Substitutions in a minibinder against TonB

The target is the energy transducer TonB from an unclassified Acidocella.

Target sequence: PSADQLGLFRQSMRDAVQAVANQVYPAAAQMAGQSGAAEVTFTYDNGQVTGIALSRSSGYPLLDQAALQAARIAHYPMPPQGFAGRVYSVTVEVIFRAAATSVDGD

Starting binder, 73 residues: MTEKEKVIKELFEKLKSFEGFDKILKKKGVSEETFYKKIEKPFKHFSADILLENIKKLTPEEVKYLIKYILEN

This is the structural model for those sequences.
Amino acid sequence: PSADQLGLFRQSMRDAVQAVANQVYPAAAQMAGQSGAAEVTFTYDNGQVTGIALSRSSGYPLLDQAALQAARIAHYPMPPQGFAGRVYSVTVEVIFRAAATSVDGD
Amino acid sequence: MTEKEKVIKELFEKLKSFEGFDKILKKKGVSEETFYKKIEKPFKHFSADILLENIKKLTPEEVKYLIKYILEN
């Protein structure tokens, strides 16, 4: 059904942004133990995004900048067949989870 | 020298290469020797491999941020 297709489409856009965010997680932020989530809103038009804006700050400028960059360079999926030619306002939560620290020890 | 000690030295050299490094330390009244002794504490929870991987990815802006972060901790 089309509702399921729209849901999968929106999830694929979130996944595309998150994959880039994981790659561009600032090294200094990771070293300083900064983690959190930012919200990014953009306009999606047939594989192209414009109007990328931070709609909720993570509390860390390095992470906010990384979230915006991830949205800018992500490889977005094409719209499902029934949704081509439409313009979407998309909001995604971009999560920065610090890599697991090693335990001090032997 | 342990693997982590080698990586900490590499981090120090990366931070020292920042053009404004000496100026930042002078402003805070911290010697290069004192700064070197301070480096390890904030990163003791990281393995050598993880730390080295992050060092390689540091941008100049991130280097400047870390210099200040180390001085404040």

All structures and effects on binding described here are computed predictions, not laboratory measurements.

The first mutant is Leu11Met/Phe43Ile. Leu11, in the binder's first helix, and Phe43, in a loop, both rest against the target's Met31. Predicted affinity goes down, and the starting design remains the parent. The mutant has no reliable placement on the target. Both new residues are hydrophobic, so the fit around Met31 may depend on shape as well, though either substitution could be responsible.

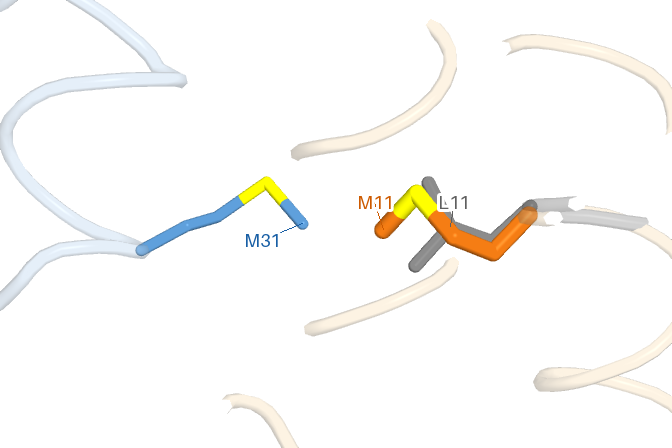
Leu11Met near target Met31, overlaid on the parent's pose, with the old side chain gray, the new one orange and target residues blue. Here and below, any dashes link polar atoms that lie close in one sampled model; the text follows the consensus of the predictions, so the two can differ.

Next is Glu62Lys. Glu62, in the binder's fifth helix, lies against the target's Pro26 and Ala28 and hydrogen bonds to the backbone of Ala27 and Ala28. With lysine here, the binder is predicted to bind far less tightly, and no dependable complex emerges. Those alanines begin a target helix, where exposed backbone NH groups welcome a carboxylate. Lysine cannot accept their hydrogen bonds and brings the opposite charge, which probably explains the loss.

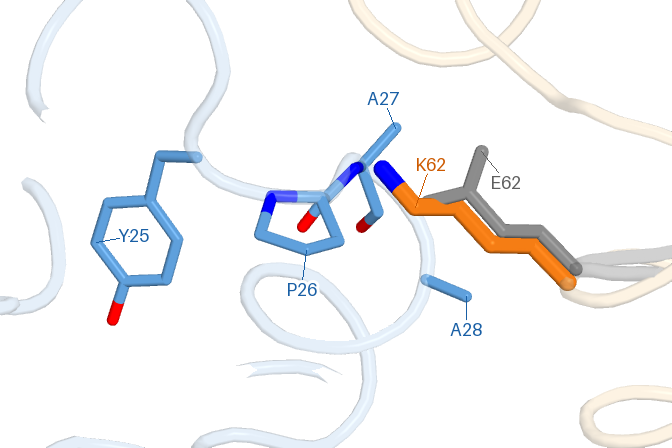
Glu62Lys overlaid on the parent's pose, with target Tyr25, Pro26, Ala27 and Ala28.

Phe43Met/Glu62Met replaces both the ring against target Met31 and the carboxylate at the target's backbone. The computed verdict is greatly reduced binding, again without a credible pose. Methionine is uncharged but is a poor hydrogen-bond acceptor, so this fits a need for the carboxylate, although losing Phe43 may also contribute.

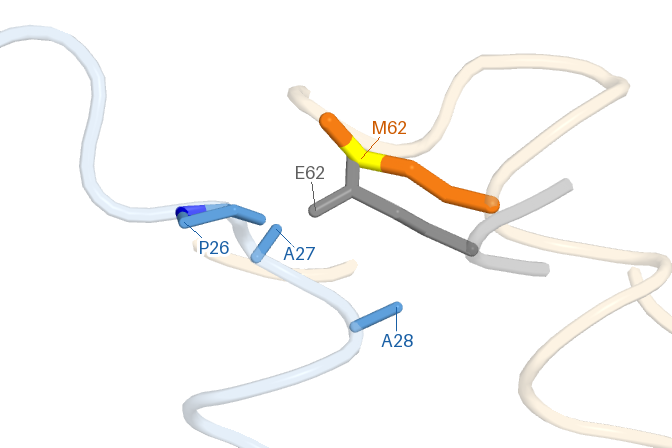
Glu62Met with target Pro26, Ala27 and Ala28.

Leu11Val/Lys57Leu alters one residue touching target Met31 and another, in the binder's fourth helix, that only grazes target Ala27. In predicted binding this mutant falls short of the parent, and its position is uncertain. The shorter valine may not reach Met31, but its effect cannot be separated from that of removing the lysine.

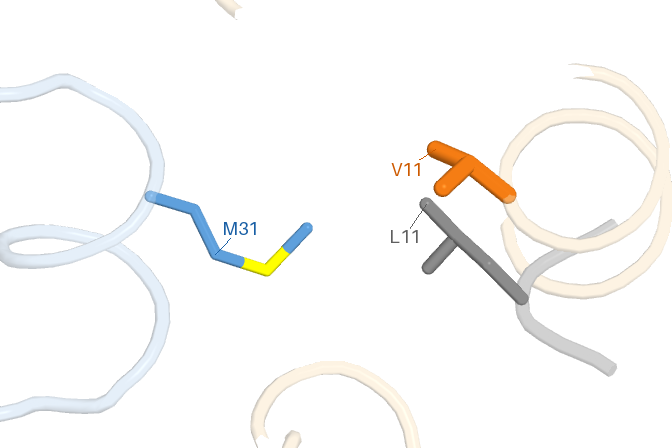
Leu11Val with target Met31.

Tyr65Phe removes a single hydroxyl in the binder's fifth helix, where the tyrosine hydrogen bonds to target Gln34 and leans on target Leu62. The modelled grip tightens, and this mutant becomes the parent. Phe65 gives up the hydrogen bond but lies against the target's Ala28, Ala32, Gln34 and Leu62, while the binder's Leu58 loses touch with target Met31. A plain ring seems to settle better onto this largely nonpolar patch, gaining more than the hydrogen bond was worth.

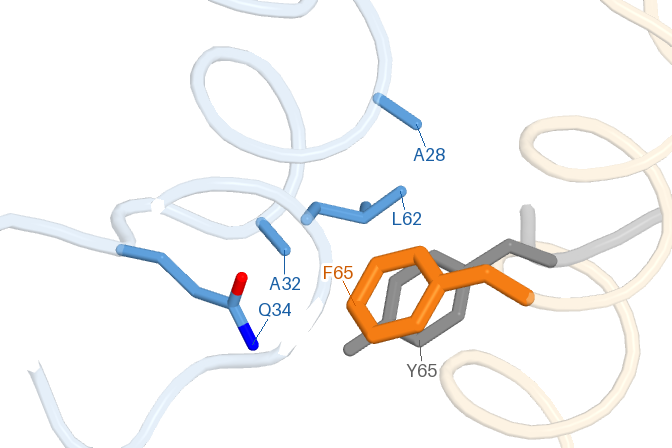
Tyr65Phe with target Ala28, Ala32, Gln34 and Leu62.

In Leu51Pro/Tyr69Arg, the original leucine, in the fourth helix, just brushes target Met31, and the tyrosine, in the fifth, covers target Ala32. In the simulated complex this mutant binds far less favorably than the parent, with no well-defined pose. Proline tends to break helices, and arginine puts a charge where a ring met a methyl group. Either could account for the result.

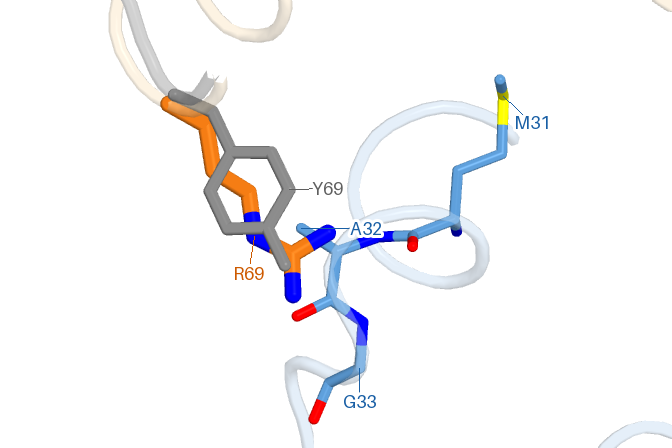
Tyr69Arg overlaid on the parent's pose, with target Met31, Ala32 and Gly33.

Leu11Ala/Glu62Lys trims the leucine against target Met31 and replaces the glutamate, which in this parent touches target Pro26 and Ala28 and bonds to the backbone of Ala27. Predicted affinity drops sharply, and the binder cannot be placed with confidence. Glu62Lys alone did as much to the starting design, so we learn little about the alanine.

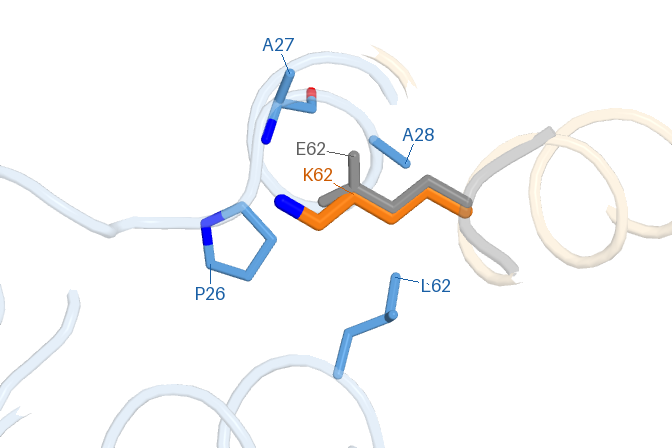
Glu62Lys overlaid on the parent's pose, with target Pro26, Ala27, Ala28 and Leu62.

Leu58Tyr/Phe65Ile changes a loop leucine lying on target Ala27 and Ala28, along with the ring that spans target Ala28, Ala32, Gln34 and Leu62. With this pair, the binder appears in the model to bind much less tightly, and no convincing arrangement is found. Tyrosine may crowd the start of the target helix, while the branched isoleucine may cover less of the patch than a flat ring.

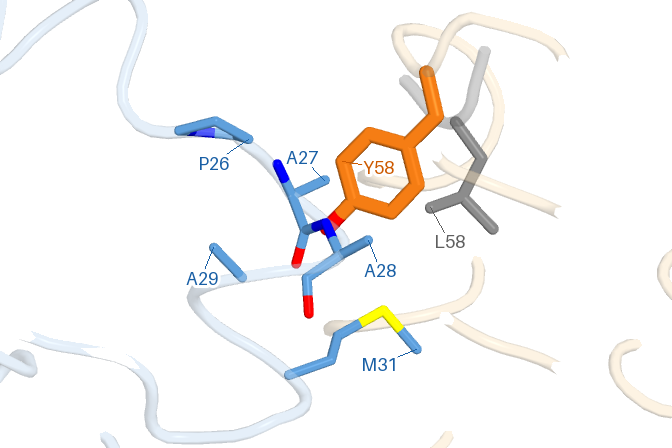
Leu58Tyr overlaid on the parent's pose, with target Pro26, Ala27, Ala28, Ala29 and Met31.

Phe46Tyr/Leu58Met involves two loop residues of the binder, the phenylalanine against target Met31 and the leucine against target Ala27 and Ala28. The predicted verdict is much weaker binding, with the pose left unresolved. Both substitutions look conservative, and there are no trustworthy contacts to explain the loss. A snug site might object to either an added hydroxyl or a longer, more flexible chain.

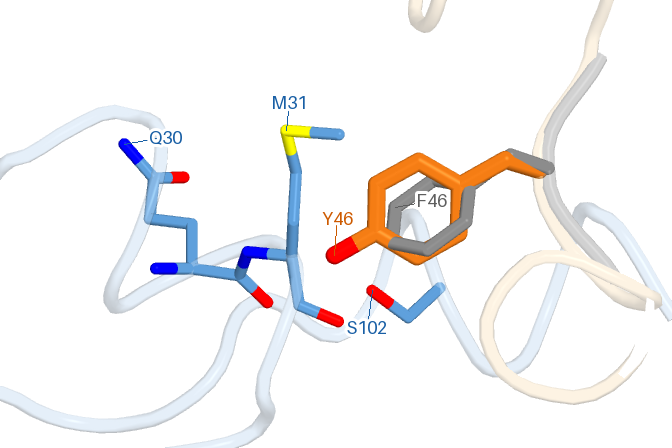
Phe46Tyr overlaid on the parent's pose, with target Gln30, Met31 and Ser102.

Phe43Ser/Phe65Tyr swaps a ring against target Met31 for a small polar residue and restores the hydroxyl to the ring over target Ala28, Ala32, Gln34 and Leu62. Computed binding falls far below the parent's, and the complex is poorly defined. The starting design held a pose with Tyr65, so suspicion falls on the serine, which would leave Met31 less covered.

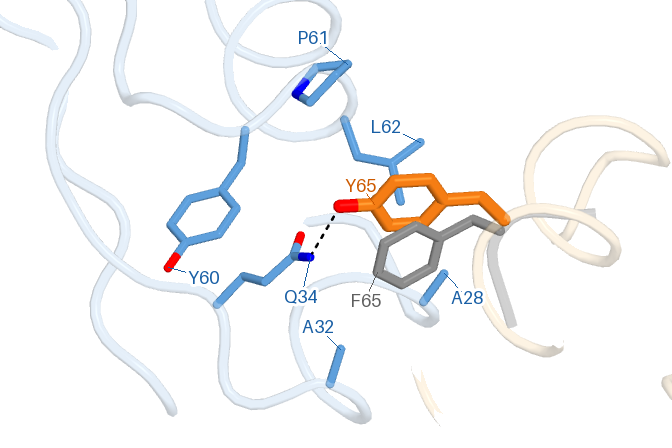
Phe65Tyr with target Ala28, Ala32, Gln34, Tyr60, Pro61 and Leu62.

Ile50Arg/Tyr69Trp pairs a fourth-helix position that has no consistent contact with the target and the tyrosine over target Ala32. The predicted grip is tightened, and both substitutions pass into the new parent. Trp69 still sits on Ala32, and Arg50 finds no regular partner. The broader indole may cover the alanine more fully, but the contacts alone do not explain the gain, and arginine could help indirectly by replacing an exposed hydrophobic residue.

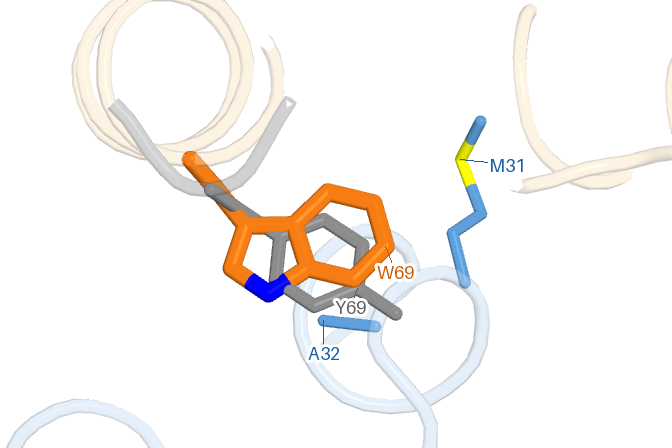
Tyr69Trp with target Met31 and Ala32.

Phe65Asn/Trp69Arg replaces both of these fifth-helix rings. Phe65 now touches target Ala28, Ala32 and Leu62, and Trp69 shares Ala32. In simulation the mutant binds far less favorably than the parent and has no reliable pose. Polar side chains are probably poor partners for this hydrophobic surface, and would pay to shed water with little in return.

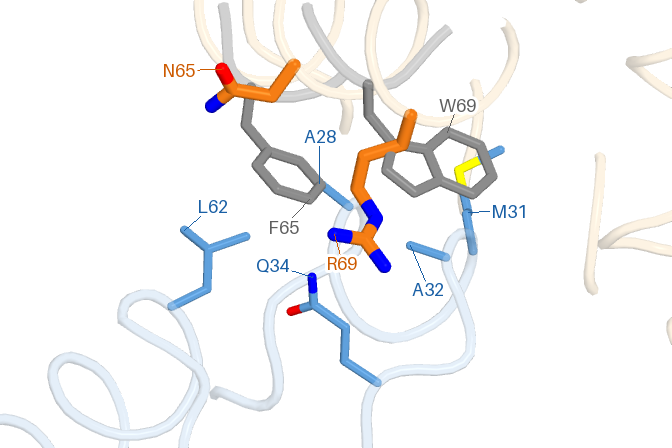
Phe65Asn/Trp69Arg with target Ala28, Met31, Ala32, Gln34 and Leu62.

Lys57Val/Phe65Tyr changes the lysine that skims target Ala27 and the ring on target Ala28, Ala32 and Leu62. Predicted affinity is down. Val57 remains marginal, while Tyr65 regains its hydrogen bond to target Gln34 and touches Gln34 and Leu62, but leaves both alanines. This mirrors the earlier Tyr65Phe result and suggests that the hydroxyl draws the ring away from better packing, though valine may share the cost.

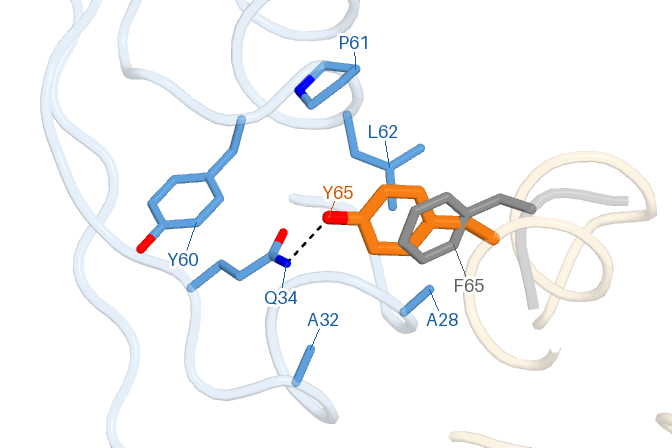
Phe65Tyr with target Ala28, Ala32, Gln34, Tyr60, Pro61 and Leu62.

Lys57Glu/Phe65Met revisits the same residues, one at the edge of target Ala27 and one on the hydrophobic patch. With these substitutions, the binder is expected to bind far less tightly. Yet Glu57 still grazes Ala27, and Met65 touches the same target residues as the phenylalanine did, so the contacts offer no explanation. Methionine may pack less firmly than a rigid ring, or the charge reversal near the binder's Glu62 may be unfavorable.

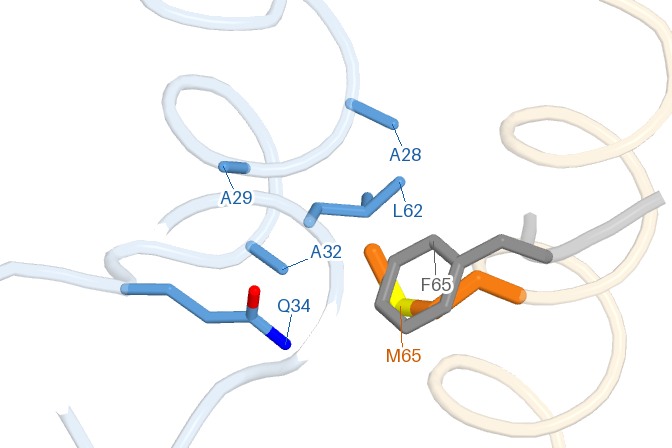
Phe65Met with target Ala28, Ala29, Ala32, Gln34 and Leu62.

Phe46Trp/Asn54Tyr enlarges two neighbors of target Met31, the loop phenylalanine and a fourth-helix asparagine that also touches target Ala27. The model's verdict is greatly reduced binding. The binder adopts a different pose, with Trp46 on target Ala28, Ala32, Gln34 and Leu62, the patch Phe65 had occupied, and Tyr54 on target Leu62. The original arrangement around Met31 probably lacks room for one or both larger rings.

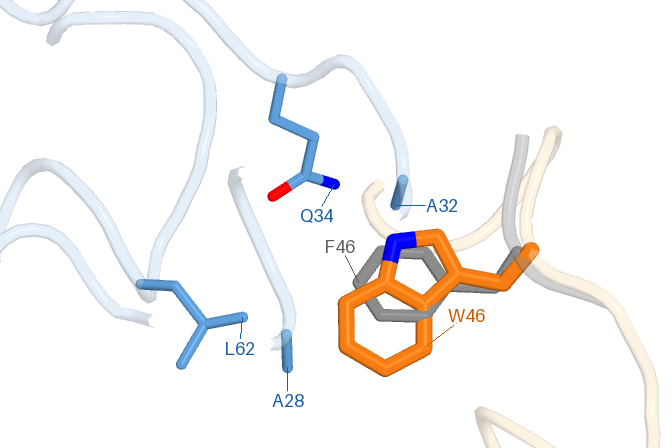
Phe46Trp with target Ala28, Ala32, Gln34 and Leu62, the old binder superposed on the new pose.

Lys26Ala/Asn54Leu combines a second-helix lysine that has no lasting target contact with the same asparagine beside target Ala27 and Met31. Predicted binding surpasses the parent's, and both substitutions are carried forward. Leu54 keeps those contacts and adds target Gln30, which now also hydrogen bonds to the binder's Arg50, while the binder's Ala26 stays clear of the interface. Leucine is close to asparagine in size and better suited to nonpolar neighbors, so it is the likelier source of the gain, though it is not tested alone.

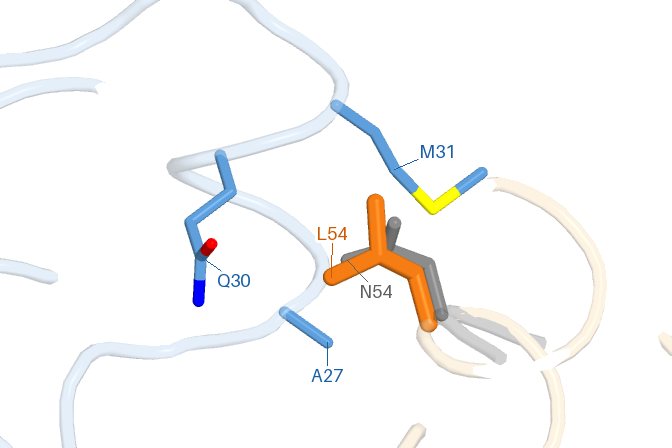
Asn54Leu with target Ala27, Gln30 and Met31.

Lys57Tyr/Glu62Ala replaces the lysine at the fringe of target Ala27 and the glutamate that touches target Pro26 and bonds to the backbone of Ala27 and Ala28. The computed grip loosens greatly, and no credible pose remains. Like lysine and methionine, alanine cannot stand in for the carboxylate, which is the probable cause, although the tyrosine may add to it.

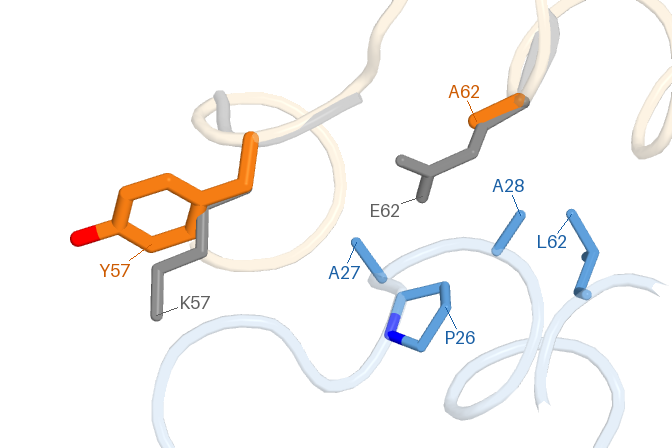
Lys57Tyr/Glu62Ala overlaid on the parent's pose, with target Pro26, Ala27, Ala28 and Leu62.

The best design is therefore Lys26Ala/Ile50Arg/Asn54Leu/Tyr65Phe/Tyr69Trp. It is predicted to bind far better than the starting design, with a confidently modelled interface.

Final binder: MTEKEKVIKELFEKLKSFEGFDKILAKKGVSEETFYKKIEKPFKHFSADRLLELIKKLTPEEVKFLIKWILEN

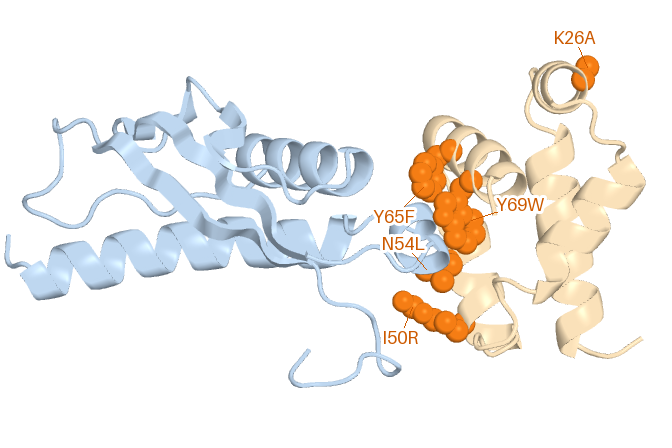
The final complex, with the target pale blue, the binder pale orange and side chains that differ from the start as orange spheres.

The predictions favor a binder that encloses the target's short helix from Ala27 to Ala32 in well-fitted hydrophobic side chains. Target Met31 is central, surrounded by the binder's Leu11, Phe43, Phe46, Leu54, Leu58 and Leu66. Leucine appears preferable to asparagine at 54. Every mutant altering 11, 43, 46 or 58 is predicted to bind worse, though always with a second substitution present, and Leu66 is untested. The adjoining patch of target Ala28, Ala32 and Leu62 favors phenylalanine at binder position 65, with a broad aromatic such as tryptophan at 69 over Ala32.

The key polar feature is the binder's Glu62, whose carboxylate meets the backbone at the start of the target helix. Arg50 offers a peripheral hydrogen bond to target Gln30, of uncertain value by itself. The predictions argue against losing Glu62, putting polar residues at 65 or 69, forcing larger rings around Met31, or trading the packing of Phe65 for a hydrogen bond to target Gln34.